Engineer: How does an antibody grip a helical surface where methionines and aromatic rings lie among acidic and basic side chains? Greasy patches need covering, yet buried polar groups need partners. Our target is a tetratricopeptide repeat protein from Staphylococcus aureus.

Target: NIYNKLIRDDMTSGNYDNAQNIVKQTINKNYADDQTYYLSGMIMATINSKSEGMTEWERGLRMFPKSGLLNFELAIANRSLNDDEKALKYVRKALNTDPKNTDYINLEKELTKSNESKNK

Starting antibody Fv: VH: EVQLQQSGAELARPGASVKLSCKASGYTSTNAQRQWVKQRPGQGLEWIGAISPANGDTRYIQNFKGKATLTADKSSSTAYMQLSSLASEDSAVYYCARWEFGPRSLTKDYWGQGTSVTVSS VL: DIVMTQSPASLSMAIGEKVTIRCITSTDESLYINWYQQKPGEPPKLLISEHNKREPGVPSRFSSSGYGTDFVFTIENMLSEDVADYYCLQNYKLLFTFGGGTKLEIK

Predicted structure:
């Protein structure tokens, strides 16, 4: 997706305002994919807040509910907020899409191990 | 292949200024931010700041505001850092670097070879 | 502004032992930190980026974990080639801060 490349180029150049404009353009033209929303949320998490980034990834999931990428990002973000229950929910959705992804498997294992420690 | 070529070693007196350069070659975008990092002998890494060649925007960590001034020349793909009012604590190796996003994550970083600055009386 | 506290400052390990390096940030807004290796006379090298993603060519014995403010870097099976200085790096609103570094040596 050429629009995603342009967004990444702007992020690499530090031109985050222009990157956001290209995100808007990509969505308006119906060329957005799950990577587009991933990048949009990364931009917002970087220059605005973790919460705004998460809101953008959630918006992406409404468009691409089976995205392993977006589910995994939200799992990581929820774990960073100590919400392991939500983090587990998201990573398990990512695993439904790509059950052999080692990043997803490892995160689920970490979250399950943490719950076992708390119960003992 | 991306390469960052830094200018040669500098020897300066206290109170002087030096201007270091970092020329980029071998990549598809000349607009990548240039990061600058300081490392004193036997010490850790300190991020100084970055410049976007596309629009000249700069960011600095607080400790280097007033000490470092970043500029860029987009046409030559060269970033510059001027260090002013040099003191002994400015003696260090200074790196320039470039960090970029790959297809799904931050996956690439490129570093120059470093420029040694020595401040002596 | 942002402080990244890295521990230990130095560490001596035998070959085959597990190395653990910890970084604690003063902000809970950073989602990710990166881990760098630096050998004498060389610039730093990115080993692990966001989400515990190893850069190409980085062996699987290197990993990281942690979220929020508390991050851990692990080498499961130390080799002599792992002798180096290690740094964490955080990104807070495009301002970057390195940890103080950890010198890793062979016992």
């Amino acid at each position: 997706n050429i629009y995603n490349k342009l967004i990444r180029d702007d992020m690499t150049s530090g031109n985050y305002d222009n990157a956001q404009n290209i995100v808007k353009q990509t969505i308006n033209k119906n060329y957005a994919d799950d990577q587009t929303y991933y990048l949009s949320g990364m931009i917002m998490a970087t220059i605005n807040s973790k919460s705004e980034g998460m809101t953008e990834w959630e918006r992406g999931l409404r468009m691409f509910p089976k995205s392993g990428l977006l589910n995994f990002e939200l799992a990581i973000a929820n774990r960073s907020l100590n919400d392991d229950e939500k983090a587990l929910k998201y990573v398990r959705k990512a695993l439904n899409t790509d059950p052999k992804n080692t990043d997803y498997i490892n995160l689920e294992k970490e979250l399950t191990k943490s719950n076992e420690s708390k119960n003992k | 292949e991306v390469q960052l070529q830094q200018s040669g070693a500098e020897l300066a007196r206290p109170g002087a200024s030096v201007k270091l350069s970092c020329k980029a070659s071998g990549y598809t975008s000349t607009n990548a931010q240039r990061q600058w990092v300081k490392q004193r002998p036997g010490q850790g890494l300190e991020w100084i700041g970055a410049i976007s060649p596309a629009n000249g925007d700069t960011r600095y960590i607080q400790n280097f505001k007033g000490k470092a001034t970043l500029t860029a020349d987009k046409s030559s793909s060269t970033a510059y850092m001027q260090l002013s009012s040099l003191a002994s604590e400015d003696s260090a190796v200074y790196y320039c670097a470039r960090w970029e996003f790959g297809p799904r994550s931050l996956t690439k970083d490129y570093w120059g070879q470093g420029t040694s600055v020595t401040v002596s009386s | 502004d942002i402080v990244m506290t890295q521990s230990p400052a130095s560490l001596s390990m035998a070959i085959g032992e597990k190395v653990t390096i910890r970084c604690i940030t003063s902000t809970d807004e950073s989602l990710y930190i990166n881990w760098y290796q630096q050998k004498p006379g060389e610039p730093p090298k990115l080993l692990i980026s966001e989400h515990n993603k190893r850069e190409p060519g980085v062996p699987s014995r290197f990993s990281s974990s942690g979220y929020g403010t508390d991050f851990v870097f692990t080498i499961e099976n130390m080799l002599s080639e792992d002798v180096a200085d290690y740094y964490c790096l955080q990104n807070y609103k495009l301002l970057f801060t390195f940890g103080g570094g950890t010198k890793l040596e062979i016992k």

Analyst: Every structure and binding effect we discuss is computed, not measured. Numbering is sequential along each chain. Antibody residues are labelled heavy-chain or light-chain; all others are the target's. Each candidate is compared with the template, the best design so far.

Engineer: Take heavy-chain F101S and P103L with light-chain L94P. The phenylalanine touches M11 and T12, the proline grazes R8, and the leucine rests against Y16, T46 and I47.

Analyst: Predicted binding is much weaker. The pose shifts: serine finds no steady partner, the new leucine reaches M11, and the new proline keeps only I47. Shrinking two hydrophobic contacts probably costs more than the leucine returns.

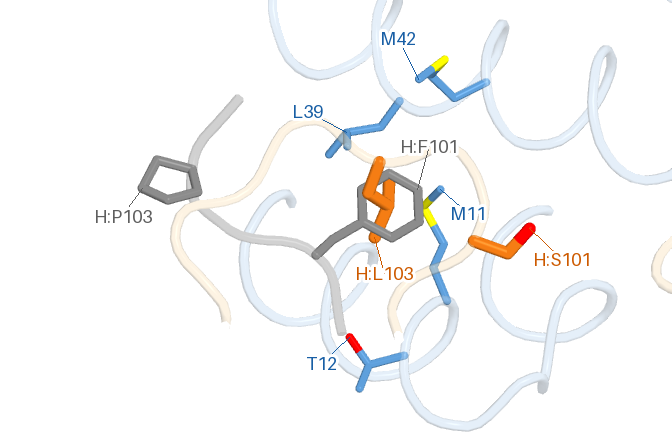
Heavy-chain F101S and P103L near M11, T12, L39 and M42, with old side chains gray, new ones orange and target residues blue. Dashes in these pictures mark polar contacts in a single prediction; some don't hold up in repeat predictions, and the text doesn't count them.

Engineer: What about light-chain E29Y and S30Y? The glutamate hydrogen-bonds to K50's backbone, and the serine brushes K50.

Analyst: The pair is expected to hurt. That bond disappears. The second tyrosine covers M42, K50, W57, I76 and A77 and bonds to E73, but the pose moves and light-chain L31 loses its packing. The ring seems to displace an existing contact.

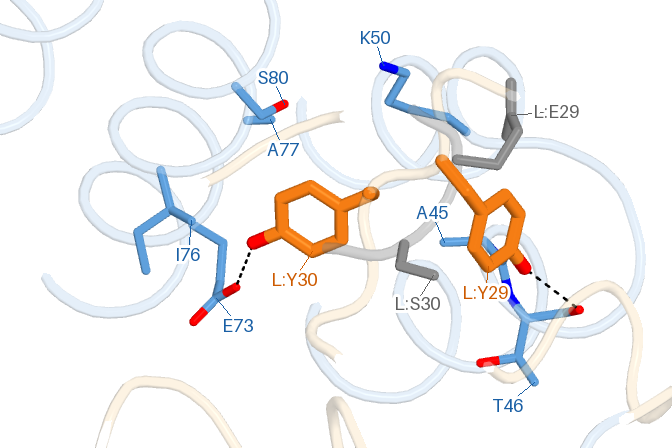
Light-chain E29Y and S30Y near K50, E73, I76 and A77.

Engineer: And heavy-chain F101I with light-chain E29K and L94I? Those residues touch M11 and T12, K50, and the Y16, T46 and I47 patch, respectively.

Analyst: Predicted affinity is lower. The light-chain isoleucine retains the patch, but the heavy-chain one only skims the target, and lysine loses the K50 bond. Hydrophobicity without the right shape may be insufficient.

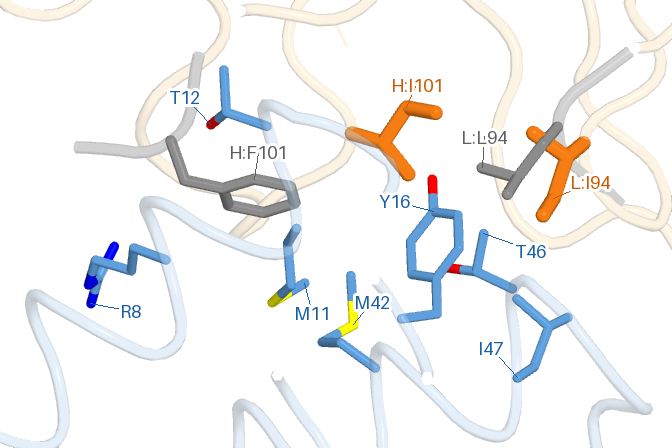
Heavy-chain F101I and light-chain L94I near M11, Y16, T46 and I47.

Engineer: Consider heavy-chain Q33M and G102D with light-chain H51T. Glutamine lies against S13 and G14, its backbone bonded to T12's. Glycine has no steady contact, and histidine sits on F72 and I76.

Analyst: Predicted binding is much stronger, making this the template. Methionine keeps the backbone bond and S13, aspartate approaches R8, and threonine makes no steady contact. Light-chain L31 gains I76, and light-chain E50 gains M42. Removing histidine may let neighbors settle closer, though no mutation is tested alone.

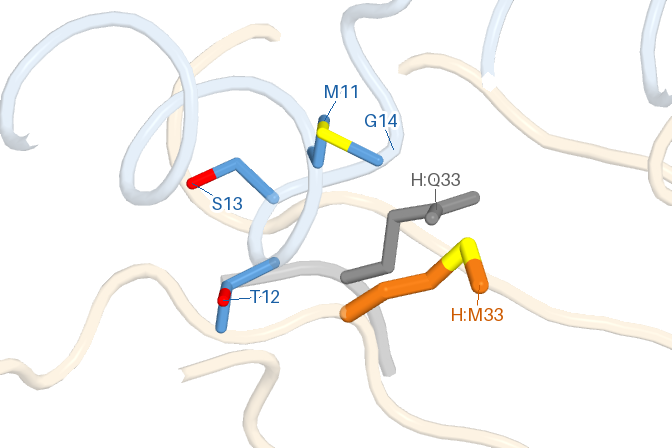
Heavy-chain Q33M beside M11, T12, S13 and G14.

Engineer: How about heavy-chain P103I with light-chain N52R and L94K? Proline now touches R8, asparagine F72 and I76, and leucine its usual patch.

Analyst: This is predicted to be very damaging. Isoleucine moves to Q35, Y38 and L39, while heavy-chain F101 loses R8 and T12. Lysine gains a backbone bond to T46, but arginine lands near R79, where like charges plausibly repel.

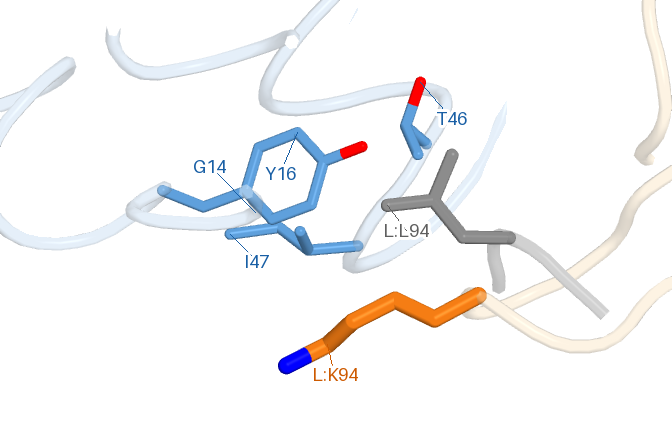
Light-chain L94K near Y16, T46 and I47.

Engineer: Heavy-chain W99Y with light-chain N52V? Tryptophan only grazes T12 and Y16, and asparagine lies on F72 and I76.

Analyst: Predicted affinity is higher, and both mutations join the template. Tyrosine packs against T12 and hydrogen-bonds to Y16. Valine keeps F72 and I76, probably suiting them better than a polar amide. Heavy-chain D102 and R104 form salt bridges with R8 and D103, although some hydrogen bonds elsewhere disappear.

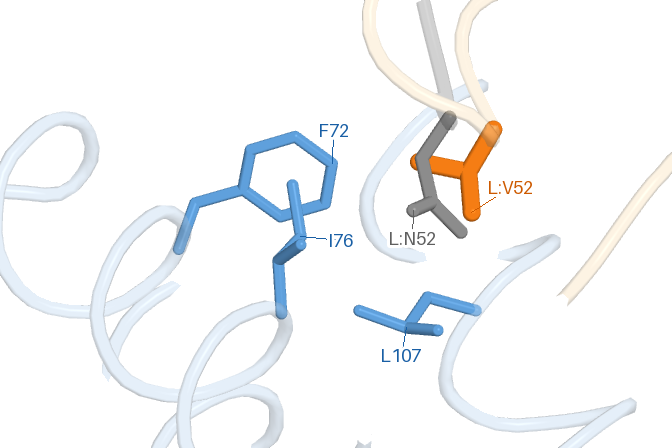
Light-chain N52V near F72, I76 and L107.

Engineer: What do heavy-chain A32P and light-chain L94F do? Alanine brushes T12 and S13; leucine now covers G14 as well as Y16, T46 and I47.

Analyst: They are expected to hurt badly. Proline still brushes its neighbors and phenylalanine keeps all but G14, yet heavy-chain Y99 loses T12 and Y16. Either added rigidity or added bulk could disturb it.

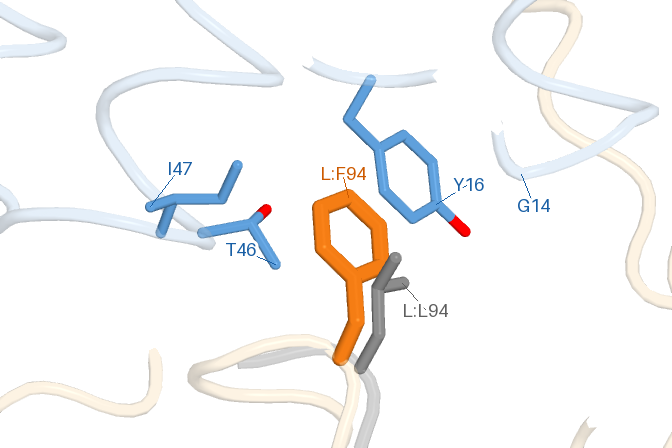
Light-chain L94F near G14, Y16, T46 and I47.

Engineer: Try heavy-chain S52R and light-chain Y92F. Serine bonds to S13's backbone; tyrosine lies on T46 and N48 and bonds to N48's backbone.

Analyst: Weaker binding is predicted. Arginine spreads over S13 to N15, bonding to G14, but heavy-chain N55 and Y99 lose their hydrogen bonds. Phenylalanine keeps the packing without the N48 bond. The new contacts apparently cannot repay those losses.

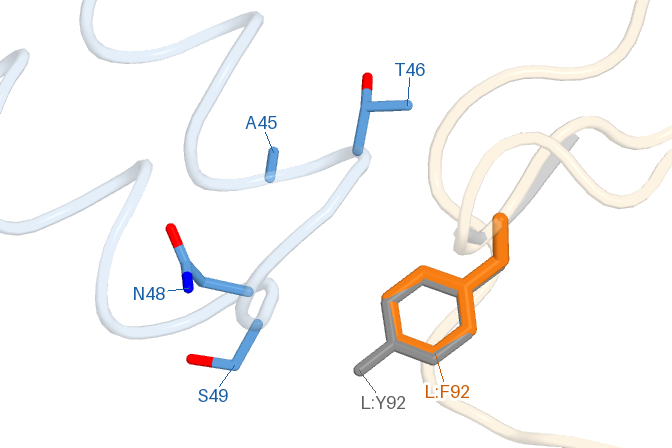
Light-chain Y92F near T46, N48 and S49.

Engineer: And heavy-chain N31S with light-chain E50R? Asparagine's backbone bonds to S13, and glutamate sits near the similarly charged E73.

Analyst: Predicted affinity falls. Serine preserves the backbone bond and arginine bonds to Y38, but heavy-chain Y99 loses its contacts and heavy-chain D102 its salt bridge. Those distant losses may outweigh relieving the repulsion.

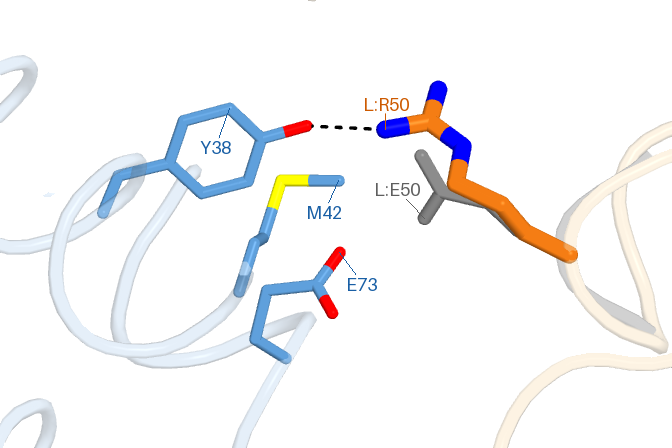
Light-chain E50R near Y38, M42 and E73.

Engineer: Take heavy-chain S52R and F101G with light-chain S30R. The serines bond to S13 and graze K50, respectively; phenylalanine now nestles among R8, M11, L39 and M42.

Analyst: Predicted binding is far weaker, and no reliable pose emerges. The arginine near S13 allowed one earlier, so suspicion falls on the missing ring or the arginine beside K50.

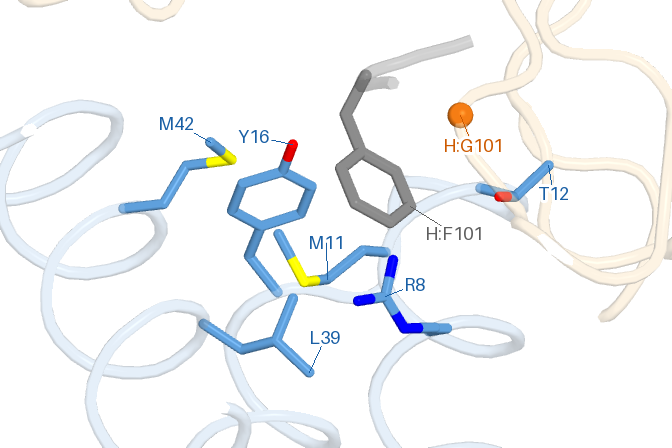
Heavy-chain F101G laid onto the template's pose, near R8, M11, L39 and M42.

Engineer: What about heavy-chain S52N and light-chain Y32E? Serine has its S13 bond, while tyrosine covers M42 and bonds to E73.

Analyst: The combination is predicted to be highly damaging. Asparagine keeps the S13 bond, but glutamate has no stable contact, and heavy-chain R104 loses its salt bridge. An acid probably suits neither greasy M42 nor acidic E73.

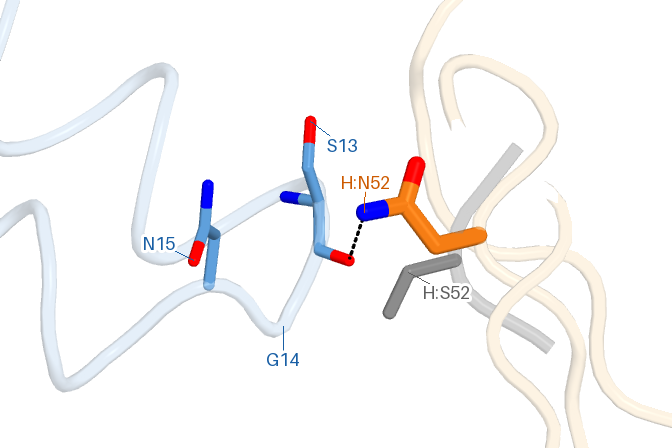
Heavy-chain S52N beside S13, G14 and N15.

Engineer: Heavy-chain D102W with light-chain K93L and L94Q? Aspartate pairs with R8, lysine bonds to the backbones of T46 and I47, and leucine covers its patch.

Analyst: Predicted affinity drops sharply. Tryptophan trades the salt bridge for M11 and M42, the new leucine loses both bonds, and glutamine keeps only Y16 and T46. Heavy-chain Y99 also detaches. Extra bulk seems a poor substitute for these specific interactions.

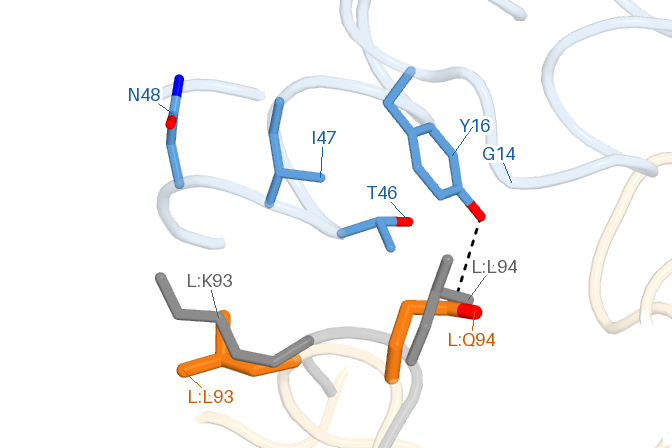
Light-chain K93L and L94Q near Y16, T46, I47 and N48.

Engineer: Consider light-chain R54G and L94M. Arginine skims D103 and N106, and leucine touches G14, Y16, T46 and I47.

Analyst: These are expected to hurt. Glycine still skims D103, but heavy-chain R104 loses its bridge there. Methionine gives up G14 and I47, suggesting that branched leucine fills this patch better.

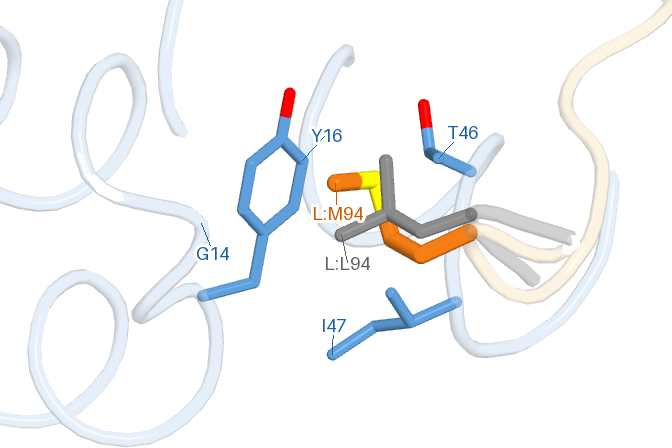
Light-chain L94M near G14, Y16, T46 and I47.

Engineer: And heavy-chain D102S with light-chain Y92S and K93G? These residues hold R8, T46 and N48, and T46 and I47, respectively.

Analyst: Predicted binding weakens. The serines merely brush Y38 and T46, forfeiting the R8 bridge and N48 bond. Glycine keeps the backbone bond to T46 but releases I47. The smaller residues probably leave too little contact.

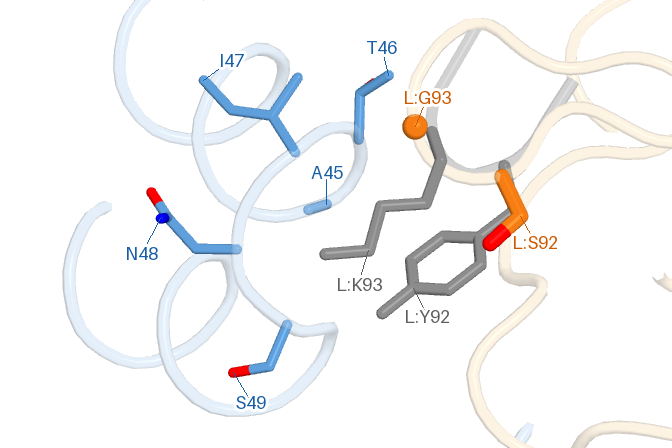
Light-chain Y92S and K93G near T46, I47 and N48.

Engineer: How do heavy-chain R59M and F101E fare? Arginine grazes G14, and phenylalanine sits among R8, M11, L39 and M42.

Analyst: Much lower affinity is predicted, with no dependable pose. Placing a charge against methionines and leucine is the likelier cause, though the mutations come together.

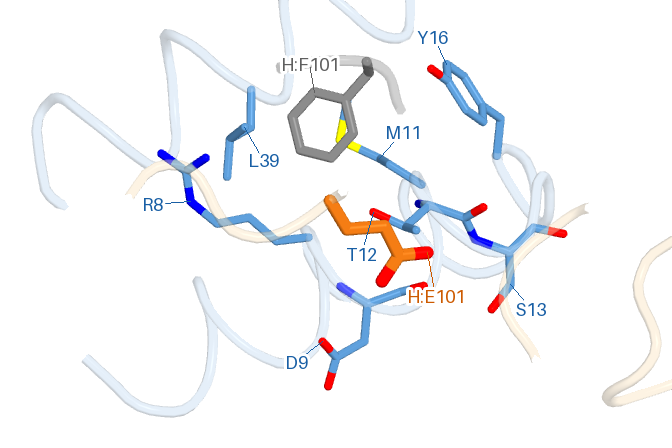
Heavy-chain F101E laid onto the template's pose, near R8, M11 and L39.

Engineer: What about heavy-chain F101Y and light-chain L31K? Phenylalanine occupies that same site, and leucine rests on W57, I76 and A77.

Analyst: Predicted binding is far weaker. The pose shifts, tyrosine keeps only R8 and M11, and lysine just brushes A45. Both mutations add polarity to hydrophobic contacts, which may explain it.

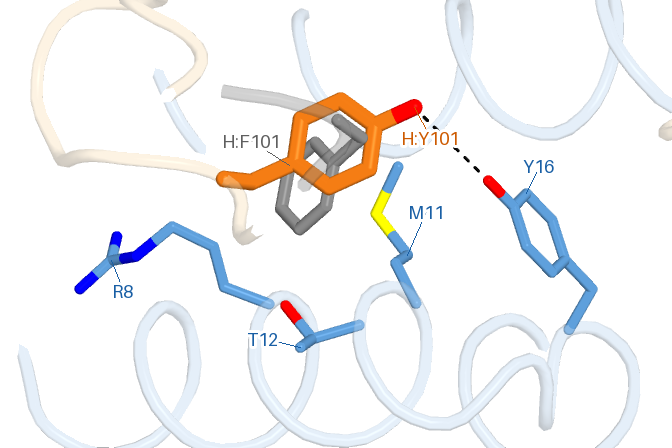
Heavy-chain F101Y near R8, M11, T12 and Y16.

Engineer: Which design comes out best?

Analyst: The template carrying heavy-chain Q33M, W99Y and G102D with light-chain H51T and N52V. Its modelled interface is confident, and its predicted binding is much stronger than the starting design's.

Final design: VH: EVQLQQSGAELARPGASVKLSCKASGYTSTNAMRQWVKQRPGQGLEWIGAISPANGDTRYIQNFKGKATLTADKSSSTAYMQLSSLASEDSAVYYCARYEFDPRSLTKDYWGQGTSVTVSS VL: DIVMTQSPASLSMAIGEKVTIRCITSTDESLYINWYQQKPGEPPKLLISETVKREPGVPSRFSSSGYGTDFVFTIENMLSEDVADYYCLQNYKLLFTFGGGTKLEIK

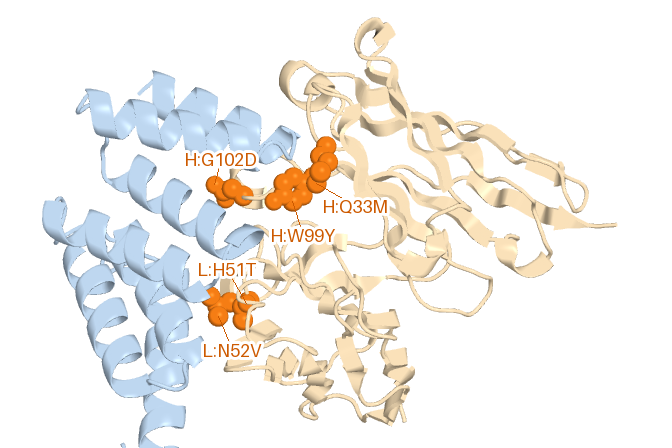
The whole final complex, with the target pale blue, the antibody pale orange and side chains differing from the start as orange spheres.

Engineer: So what does this target want?

Analyst: The predictions favor well-fitted hydrophobic side chains: heavy-chain F101 against M11, L39 and M42; light-chain L94 against Y16, T46 and I47; light-chain L31 against W57, I76 and A77; and light-chain V52 against F72 and I76. Every candidate replacing either of the first two fares worse, though always with other mutations present.

Around these, they favor tyrosines that both pack and hydrogen-bond: heavy-chain Y99 to Y16, light-chain Y32 to E73, and light-chain Y92 to N48. Heavy-chain D102 and R104 supply opposite charges for R8 and D103. Heavy-chain M33 and S52 and light-chain E29 and K93 secure the target's backbone.

They disfavor stripping or charging the hydrophobic contacts, putting a positive charge beside R79, and adding bulk that gains contacts by displacing established ones.